Target, the polyhydroxyalkanoic acid system protein (PHA_gran_rgn) from Roseimaritima: MPAFKAAVPHHLSAEEAKQRVDSLMQSIDQKYPGMVTNLNSEWNGNVLSLAFTVYGFNIKSNMKVEDKKVDIDGNIPLAALPFKGRIQETISEKLKELLA

Starting nanobody binder, numbered sequentially along the chain: QVQLVESGGGSVQAGGSLRLSCAASGNTRGITAMGWFRQGPGKEREGVASISTYNGKAYYTDSVKGRFTISQDNAKNTIYLQMNSLKPEDTAMYFCAGEVKRSGSYSGNRYDMYWGRGTQVTVSS

In silico complex, binder last:
């Protein structure tokens, strides 16, 4: 499956950023109705493993939450490859908003 | 802005064929990719096929490989979906989507997604 990456700087500690991300995962349907479906998430230390559907595409990713930055890497289906840029931009925008 | 208009939907018996068209108009020079999505009754919208307008590479979801073909006519800013060997599970509203690159945005390059209104495909057993 094709890879994608995003990196978002922030001004928080890793612990505070992790709390915001975790809170978003619990409330994502309320905050962004209809944007994300089939969400499965699991923390292993500061890495959040994610599986979800967006724009009709199934996406799997790992989000590493650190002091002052969050790094995301993941995979998209081949049918999504031409839309990779929009997928990456949307993820980055929502994380920047969350971690501001 | 970009407008997308689908056509070619209809009713057909299983095993039949249909050809969908999606014509793009407006500021089409920025289109980097186009594709077909579908939403069946009680189901989530899913990607079906897509094509890079830059190099013509086509991609398909597994359930349609070998049966559907996406193609493009760059002179007319139009993509097509040839649907062969149709099955009842292909019944859905089919949407055209386009990805448009915007240069000069605040943070550099940005992408917008545009959607058509959809065309209904119904496959009877």
């Amino acid at each position: 499956m094709p890879a994608f990456k995003a990196a978002v700087p922030h001004h928080l500690s890793a612990e505070e950023a992790k709390q915001r991300v975790d809170s978003l995962m619990q409330s994502i349907d309320q905050k962004y109705p209809g944007m994300v479906t089939n969400l499965n998430s699991e923390w292993n230390g500061n890495v959040l493993s994610l599986a979800f559907t967006v724009y009709g595409f199934n996406i799997k990713s790992n989000m590493k939450v650190e002091d002052k930055k969050v790094d995301i890497d993941g995979n998209i289906p081949l049918a999504a490859l031409p839309f990779k840029g929009r997928i990456q931009e949307t993820i980055s925008e929502k994380l920047k908003e969350l971690l501001a | 802005q970009v407008q997308l208009v689908e056509s070619g939907g209809g009713s057909v018996q299983a095993g039949g064929s249909l050809r969908l068209s999606c014509a793009a108009s407006g500021n089409t020079r920025g289109i980097t990719a186009m594709g077909w999505f579908r939403q069946g009754p009680g189901k989530e919208r899913e990607g079906v096929a897509s094509i890079s307008t830059y190099n013509g590479k086509a991609y398909y979801t597994d359930s349609v490989k070998g049966r559907f073909t996406i193609s493009q006519d760059n002179a007319k800013n139009t993509i097509y979906l040839q649907m062969n060997s149709l099955k009842p599970e292909d019944t859905a509203m089919y949407f055209c989507a386009g990805e448009v690159k915007r240069s000069g945005s605040y943070s550099g390059n940005r992408y917008d997604m545009y959607w058509g209104r959809g065309t209904q495909v119904t496959v009877s057993s």

All structures and effects were computed rather than measured, with each outcome drawn from a comparison of predicted interfaces.

The first variant carried A33H in CDR1, where the binder's Ala33 rested against target Pro82. With this mutation, binding was expected to decrease relative to the parent, the best design so far. No reliable pose emerged for the variant, but an imidazole ring may have needed more room than the methyl group it replaced.

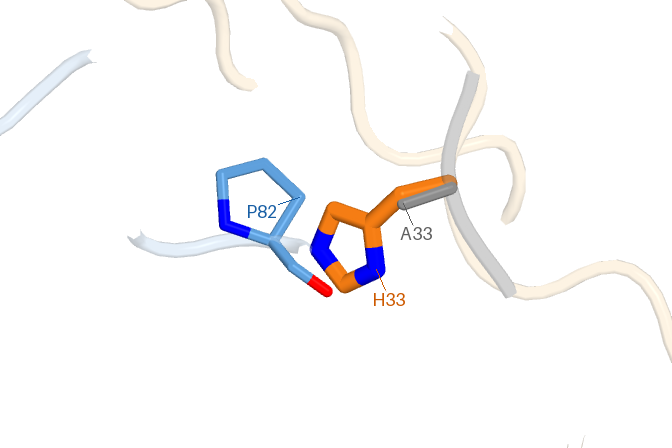
A33H overlaid on the parent's pose near target Pro82, with the old side chain in gray, the new one in orange and target residues in blue. In every panel, a dashed line is a polar contact in that particular model; the text goes by what most predictions agree on, which may be fewer bonds.

Y59D replaced a CDR2 tyrosine that lay against target Leu78, Leu81 and Pro82. Predicted binding got worse, and Tyr59 stayed. The new contacts were uncertain, although a short, charged aspartate would be a poor substitute for a ring covering three nonpolar residues.

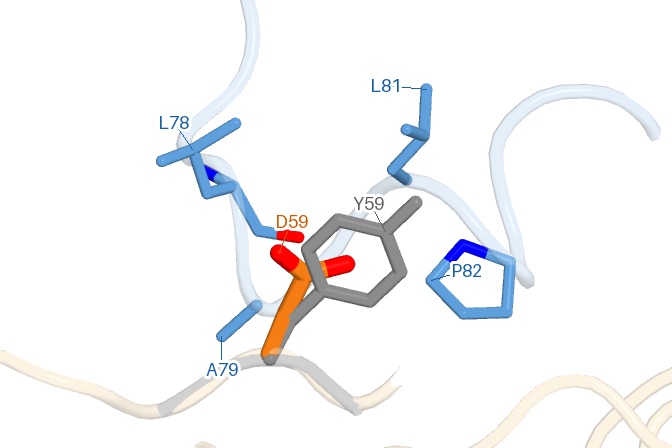
Y59D overlaid on the parent's pose, with target Leu78, Ala79, Leu81 and Pro82.

R110L and Y111N were made together in CDR3. Arg110 formed salt bridges with target Glu89 and Glu93, while Tyr111 leaned on target Gly85 and Arg86 and hydrogen-bonded through its backbone to Arg86 and Glu89. The pair hurt modelled binding and left no dependable pose. Loss of the positive charge, the ring or both could have been responsible.

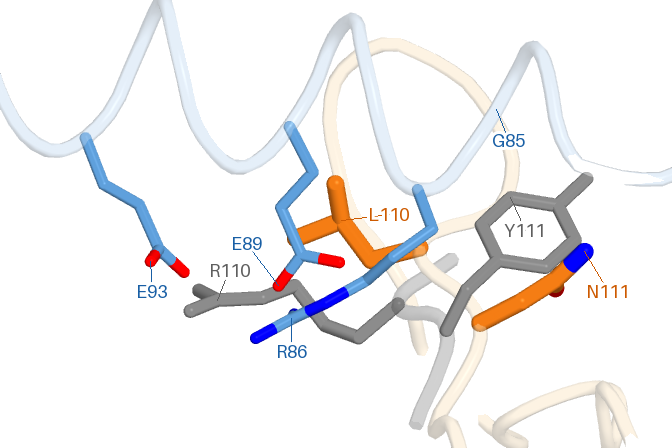
R110L and Y111N beside target Gly85, Arg86, Glu89 and Glu93.

N109A shortened a CDR3 asparagine that only grazed target Glu89. The mutation seemed neutral for predicted binding and was not kept. The alanine could not be placed with confidence, but the result suggested that the amide had contributed little.

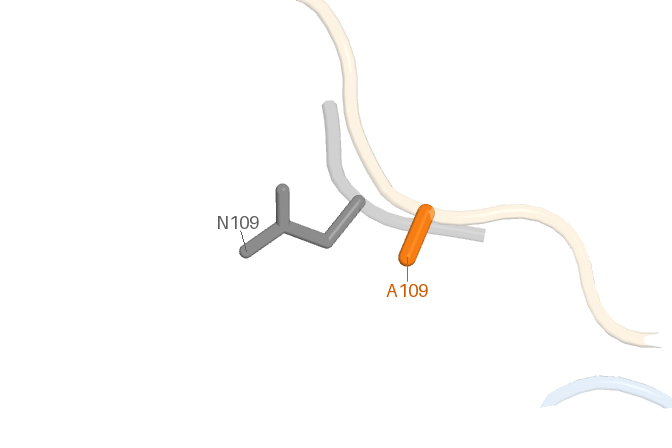
N109A, with no target residue close enough to be drawn.

R110E reversed the charge of the arginine that paired with target Glu89 and Glu93. In this variant, the computed interaction was weakened. Its geometry was unresolved, but the likely cost was replacing two attractions with repulsion between carboxylates.

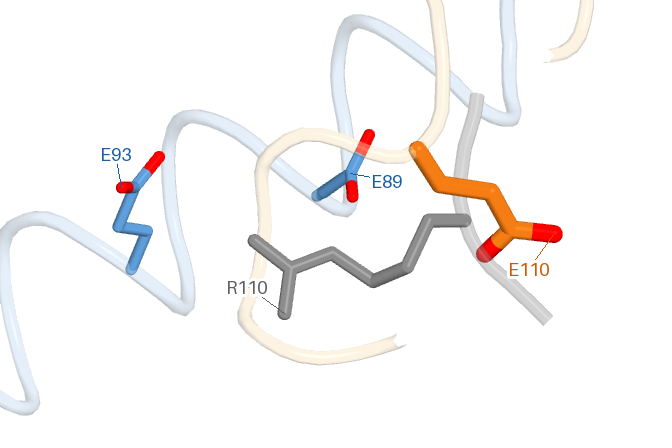
R110E with target Glu89 and Glu93.

Y106T and M113I changed two CDR3 residues: Tyr106 had no consistent contact with the target, and Met113 touched target Phe83. The variant was predicted to be probably indistinguishable from the parent, which was retained. No trustworthy pose was available. Isoleucine may have preserved enough of methionine's nonpolar character, though opposing effects of the two mutations could not be excluded.

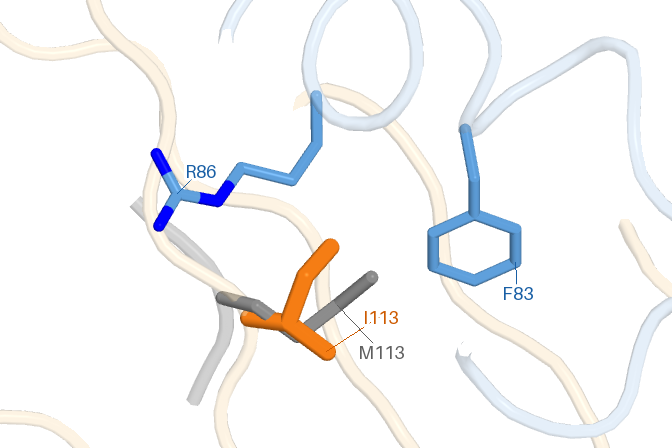
M113I near target Phe83 and Arg86.

S50D altered a CDR2 serine that hydrogen-bonded to the backbone of target Ala79 and sat against Pro82. Binding was expected to fall below the parent's. The aspartate's placement was uncertain, but chemistry offered a reason: a hydroxyl can donate a hydrogen bond, whereas a carboxylate cannot and is costly to bury.

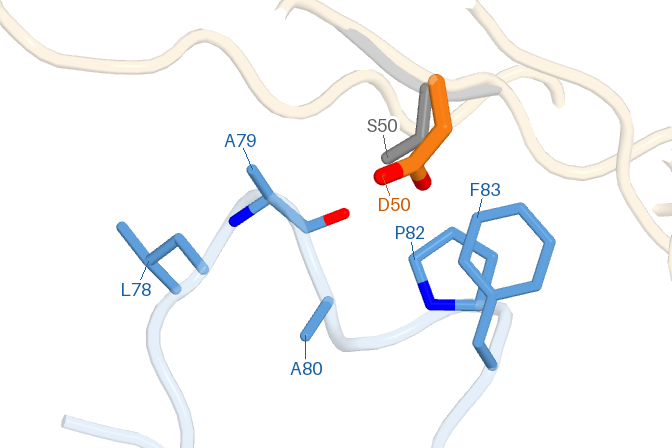
S50D overlaid on the parent's pose, with target Leu78, Ala79, Ala80, Pro82 and Phe83.

A33R put arginine in place of the alanine that met target Pro82. Modelled binding got worse, and the complex had no well-defined arrangement. Together with the histidine result, this suggested that binder position 33 had little room for a large, polar side chain.

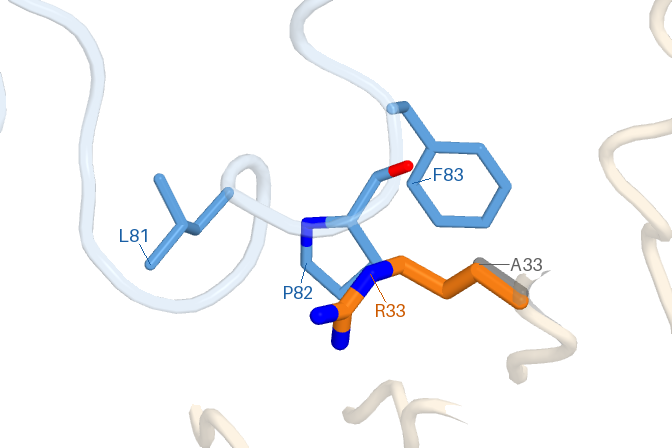
A33R overlaid on the parent's pose, with target Leu81, Pro82 and Phe83.

I51E and Y59M were combined in CDR2. Ile51 only brushed target Pro82, whereas Tyr59 covered target Leu78, Leu81 and Pro82. The change hurt predicted binding, and the new contacts could not be established. Glutamate may have disturbed a position that usually faces the nanobody's core, or flexible methionine may have covered the patch less well than a ring.

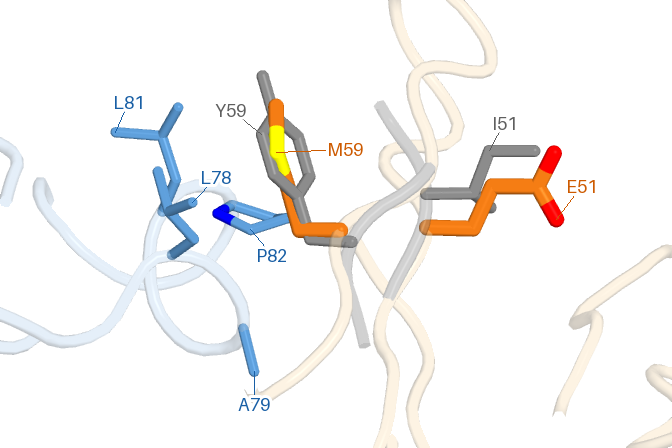
I51E and Y59M with target Leu78, Ala79, Leu81 and Pro82.

M34L exchanged a CDR1 methionine that had only marginal contact with target Phe83. In the prediction it seemed to hurt binding, so the starting design remained the parent. There was no reliable new pose, and the contacts did not explain the loss.

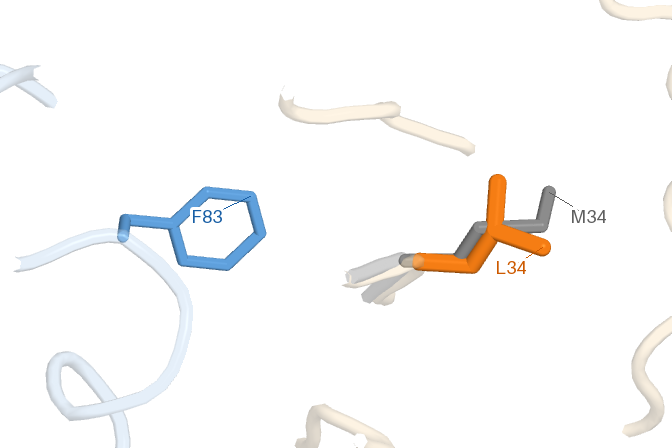
M34L overlaid on the parent's pose near target Phe83.

E99V replaced a CDR3 glutamate that lay against target Phe83 and hydrogen-bonded to the backbone of Arg86. The modelled interaction was strengthened, and this variant became the parent. Val99 gave up the hydrogen bond but packed against both Phe83 and Arg86, and the binder's Ser50 gained contact with Phe83. A compact nonpolar group probably suited the aromatic ring better than a charge did. A hydrogen bond does not always repay the cost of stripping water from a carboxylate.

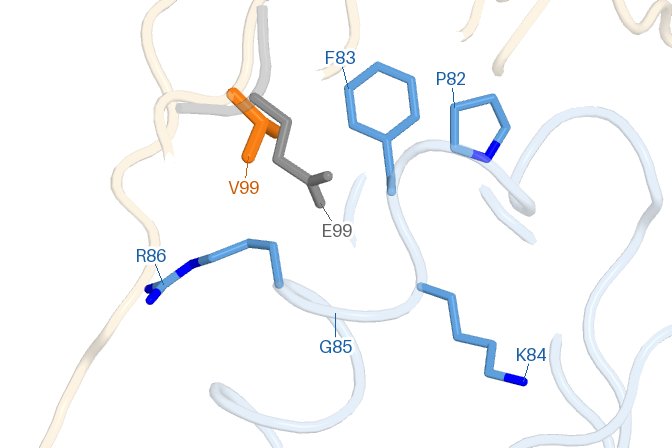
E99V with target Pro82, Phe83, Lys84, Gly85 and Arg86.

G35P and Y111D were then made together. Gly35 in CDR1 scarcely reached target Phe83, while Tyr111 lay along target Gly85, Arg86 and Glu89, with backbone hydrogen bonds to the last two. The prediction flagged this variant as probably far looser than the parent, with no settled pose. Proline could have distorted the binder's backbone, and aspartate could have been repelled by Glu89, but their effects could not be separated.

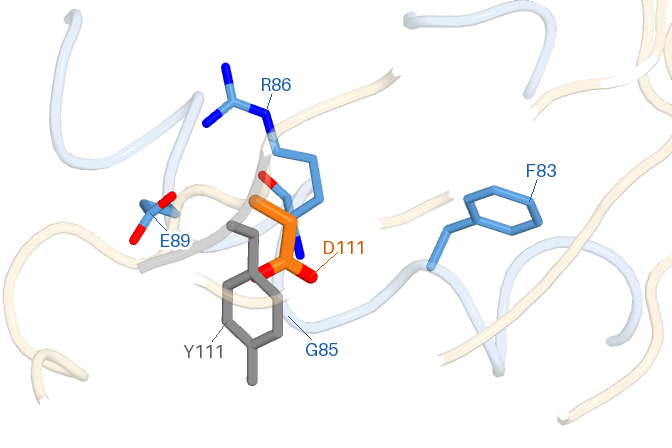
Y111D overlaid on the parent's pose, with target Phe83, Gly85, Arg86 and Glu89.

G35T changed only that glycine at the edge of target Phe83. Binding was expected to drop sharply relative to the parent. Although the threonine could not be positioned reliably, both substitutions at this site fitted the idea that glycine left space for the target's ring. A residue with little contact can still matter through the room it leaves.

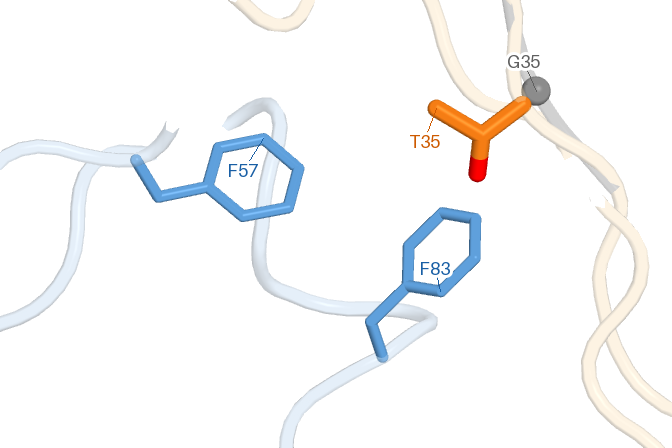
G35T overlaid on the parent's pose, with target Phe57 and Phe83.

A33R was next paired with R110K. Ala33 still rested on target Pro82, but in this parent Arg110 only skimmed target Glu89. Computed binding got much worse, and no convincing pose was found. Arginine at position 33 was the likelier cause, since it had been unfavorable alone and lysine kept the charge at 110, though a contribution from lysine remained possible.

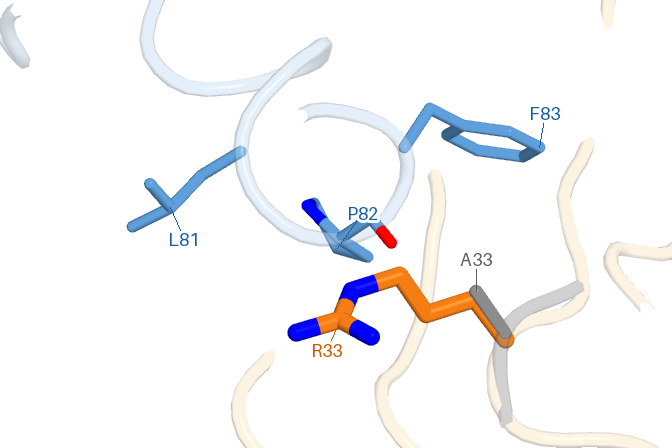
A33R overlaid on the parent's pose beside target Leu81, Pro82 and Phe83.

S50T added a methyl group to the serine that hydrogen-bonded to the backbone of target Ala79 and touched Pro82 and Phe83. The predicted interaction was strengthened, and S50T joined E99V in the parent. Thr50 kept all of those contacts. Elsewhere, binder Ala33 reached target Phe83 and binder Trp115 reached target Tyr55, while binder Glu44 lost a hydrogen bond to target Thr37. Unlike aspartate, threonine retained a neutral hydroxyl, and its methyl probably filled the nonpolar surroundings more snugly.

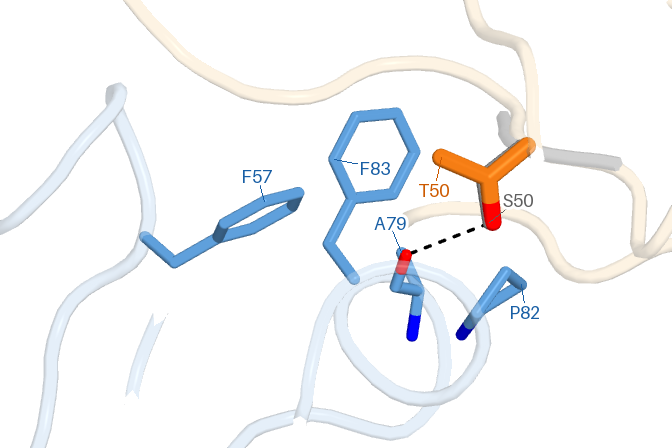
S50T with target Phe57, Ala79, Pro82 and Phe83.

Y59F removed the hydroxyl from the tyrosine lying over target Leu78, Leu81 and Pro82. The change was neutral for modelled binding and was not carried forward. Phe59 met the same three residues. Read alongside the aspartate and methionine variants, this suggested that the ring did the useful work and the hydroxyl was dispensable.

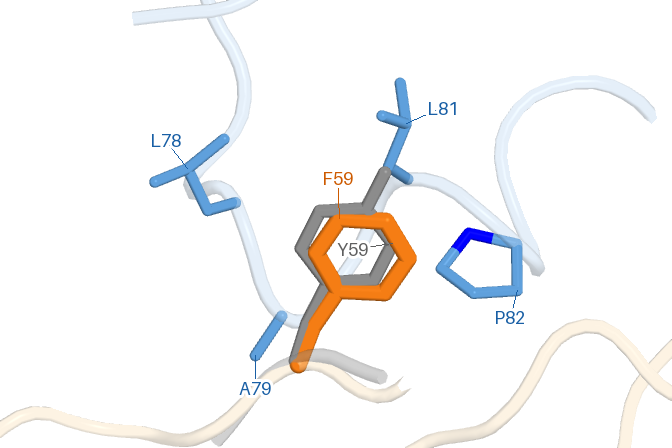
Y59F with target Leu78, Ala79, Leu81 and Pro82.

I51L and Y111T came together. Ile51 made only glancing contact with target Pro82, and Tyr111 rested on target Gly85, Arg86 and Glu89, its backbone hydrogen-bonded to the last two. The pair seemed to help predicted binding, and both mutations entered the parent. Leu51 remained at the fringe of Pro82. Thr111 kept the backbone bonds and the packing against Glu89, and added side-chain hydrogen bonds to Arg86 and Glu89. Binder Glu44 regained its bond to target Thr37, while binder Arg110 lost a backbone bond to Glu89. A hydroxyl close to the backbone plausibly suited this polar site, but neither mutation was tested alone, so the credit belonged to the pair.

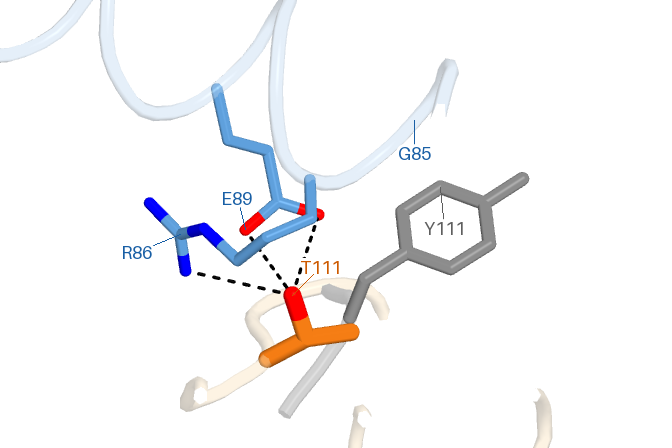
Y111T with target Gly85, Arg86 and Glu89.

T50F and M113W introduced two aromatic side chains. Thr50 bonded to the backbone of target Ala79 and touched Pro82 and Phe83, while Met113 now contacted target Tyr55, Phe83 and Arg86. The variant was predicted to be probably much looser than the parent and was set aside. Its pose was undetermined. Either ring could have crowded Phe83, and phenylalanine also lacked the hydroxyl needed for the bond to Ala79.

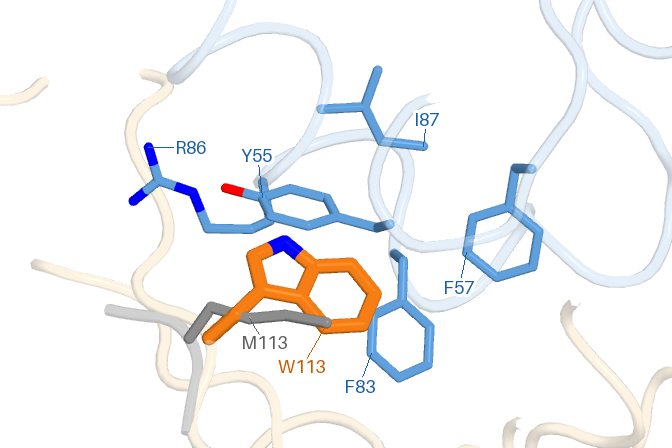
M113W overlaid on the parent's pose, with target Tyr55, Phe57, Phe83, Arg86 and Ile87.

The best design overall carried S50T, I51L, E99V and Y111T. It had a confidently modelled interface and was predicted to bind far better than the starting nanobody.

Final sequence: QVQLVESGGGSVQAGGSLRLSCAASGNTRGITAMGWFRQGPGKEREGVATLSTYNGKAYYTDSVKGRFTISQDNAKNTIYLQMNSLKPEDTAMYFCAGVVKRSGSYSGNRTDMYWGRGTQVTVSS

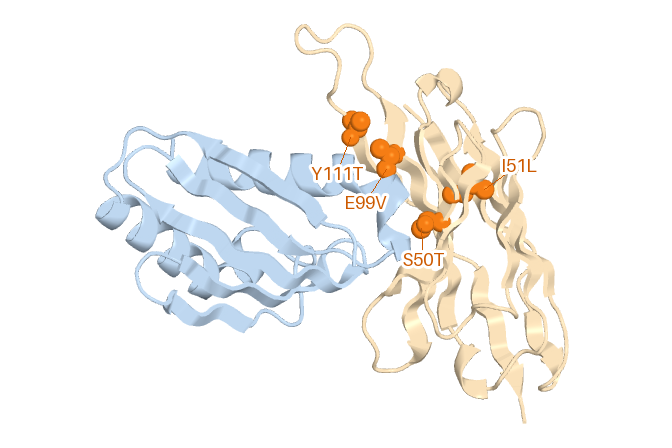
The whole final complex, with the target in pale blue, the binder in pale orange and the side chains that differ from the start as orange spheres.

Overall, the predictions favored a close, largely nonpolar fit around the target's helical Pro82 and Phe83. On the binder, this meant a small alanine at 33, glycine at 35, a compact valine in place of glutamate at 99, and a medium-sized hydrophobic residue such as methionine at 113. Position 50 did best with threonine, which combined packing with a hydrogen bond to the backbone of target Ala79. Position 59 favored an aromatic ring, either tyrosine or phenylalanine, over target Leu78, Leu81 and Pro82.

Around that center, the favored design offered hydrogen bonds from Thr111 to target Arg86 and Glu89, with a nonpolar residue retained at binder position 51. The binder's framework engaged the target's 55–57 stretch and nearby residues: Phe37 met target Tyr55, Phe57 and Phe83, Trp115 met Tyr55, Gly47 paired backbones with target Gly56, and Glu44 bonded to target Thr37 and Asn38. These framework positions were never varied, so their preferences remained untested.

The predictions argued against larger side chains at binder positions 33 and 35, acidic ones at 50, 59, 99 and 110, bulky aromatics at 50 and 113 together, and even the mild exchange of Met34 for leucine. They favored modest side chains that left room for target Phe83, with hydroxyl groups where a hydrogen-bond partner lay within reach.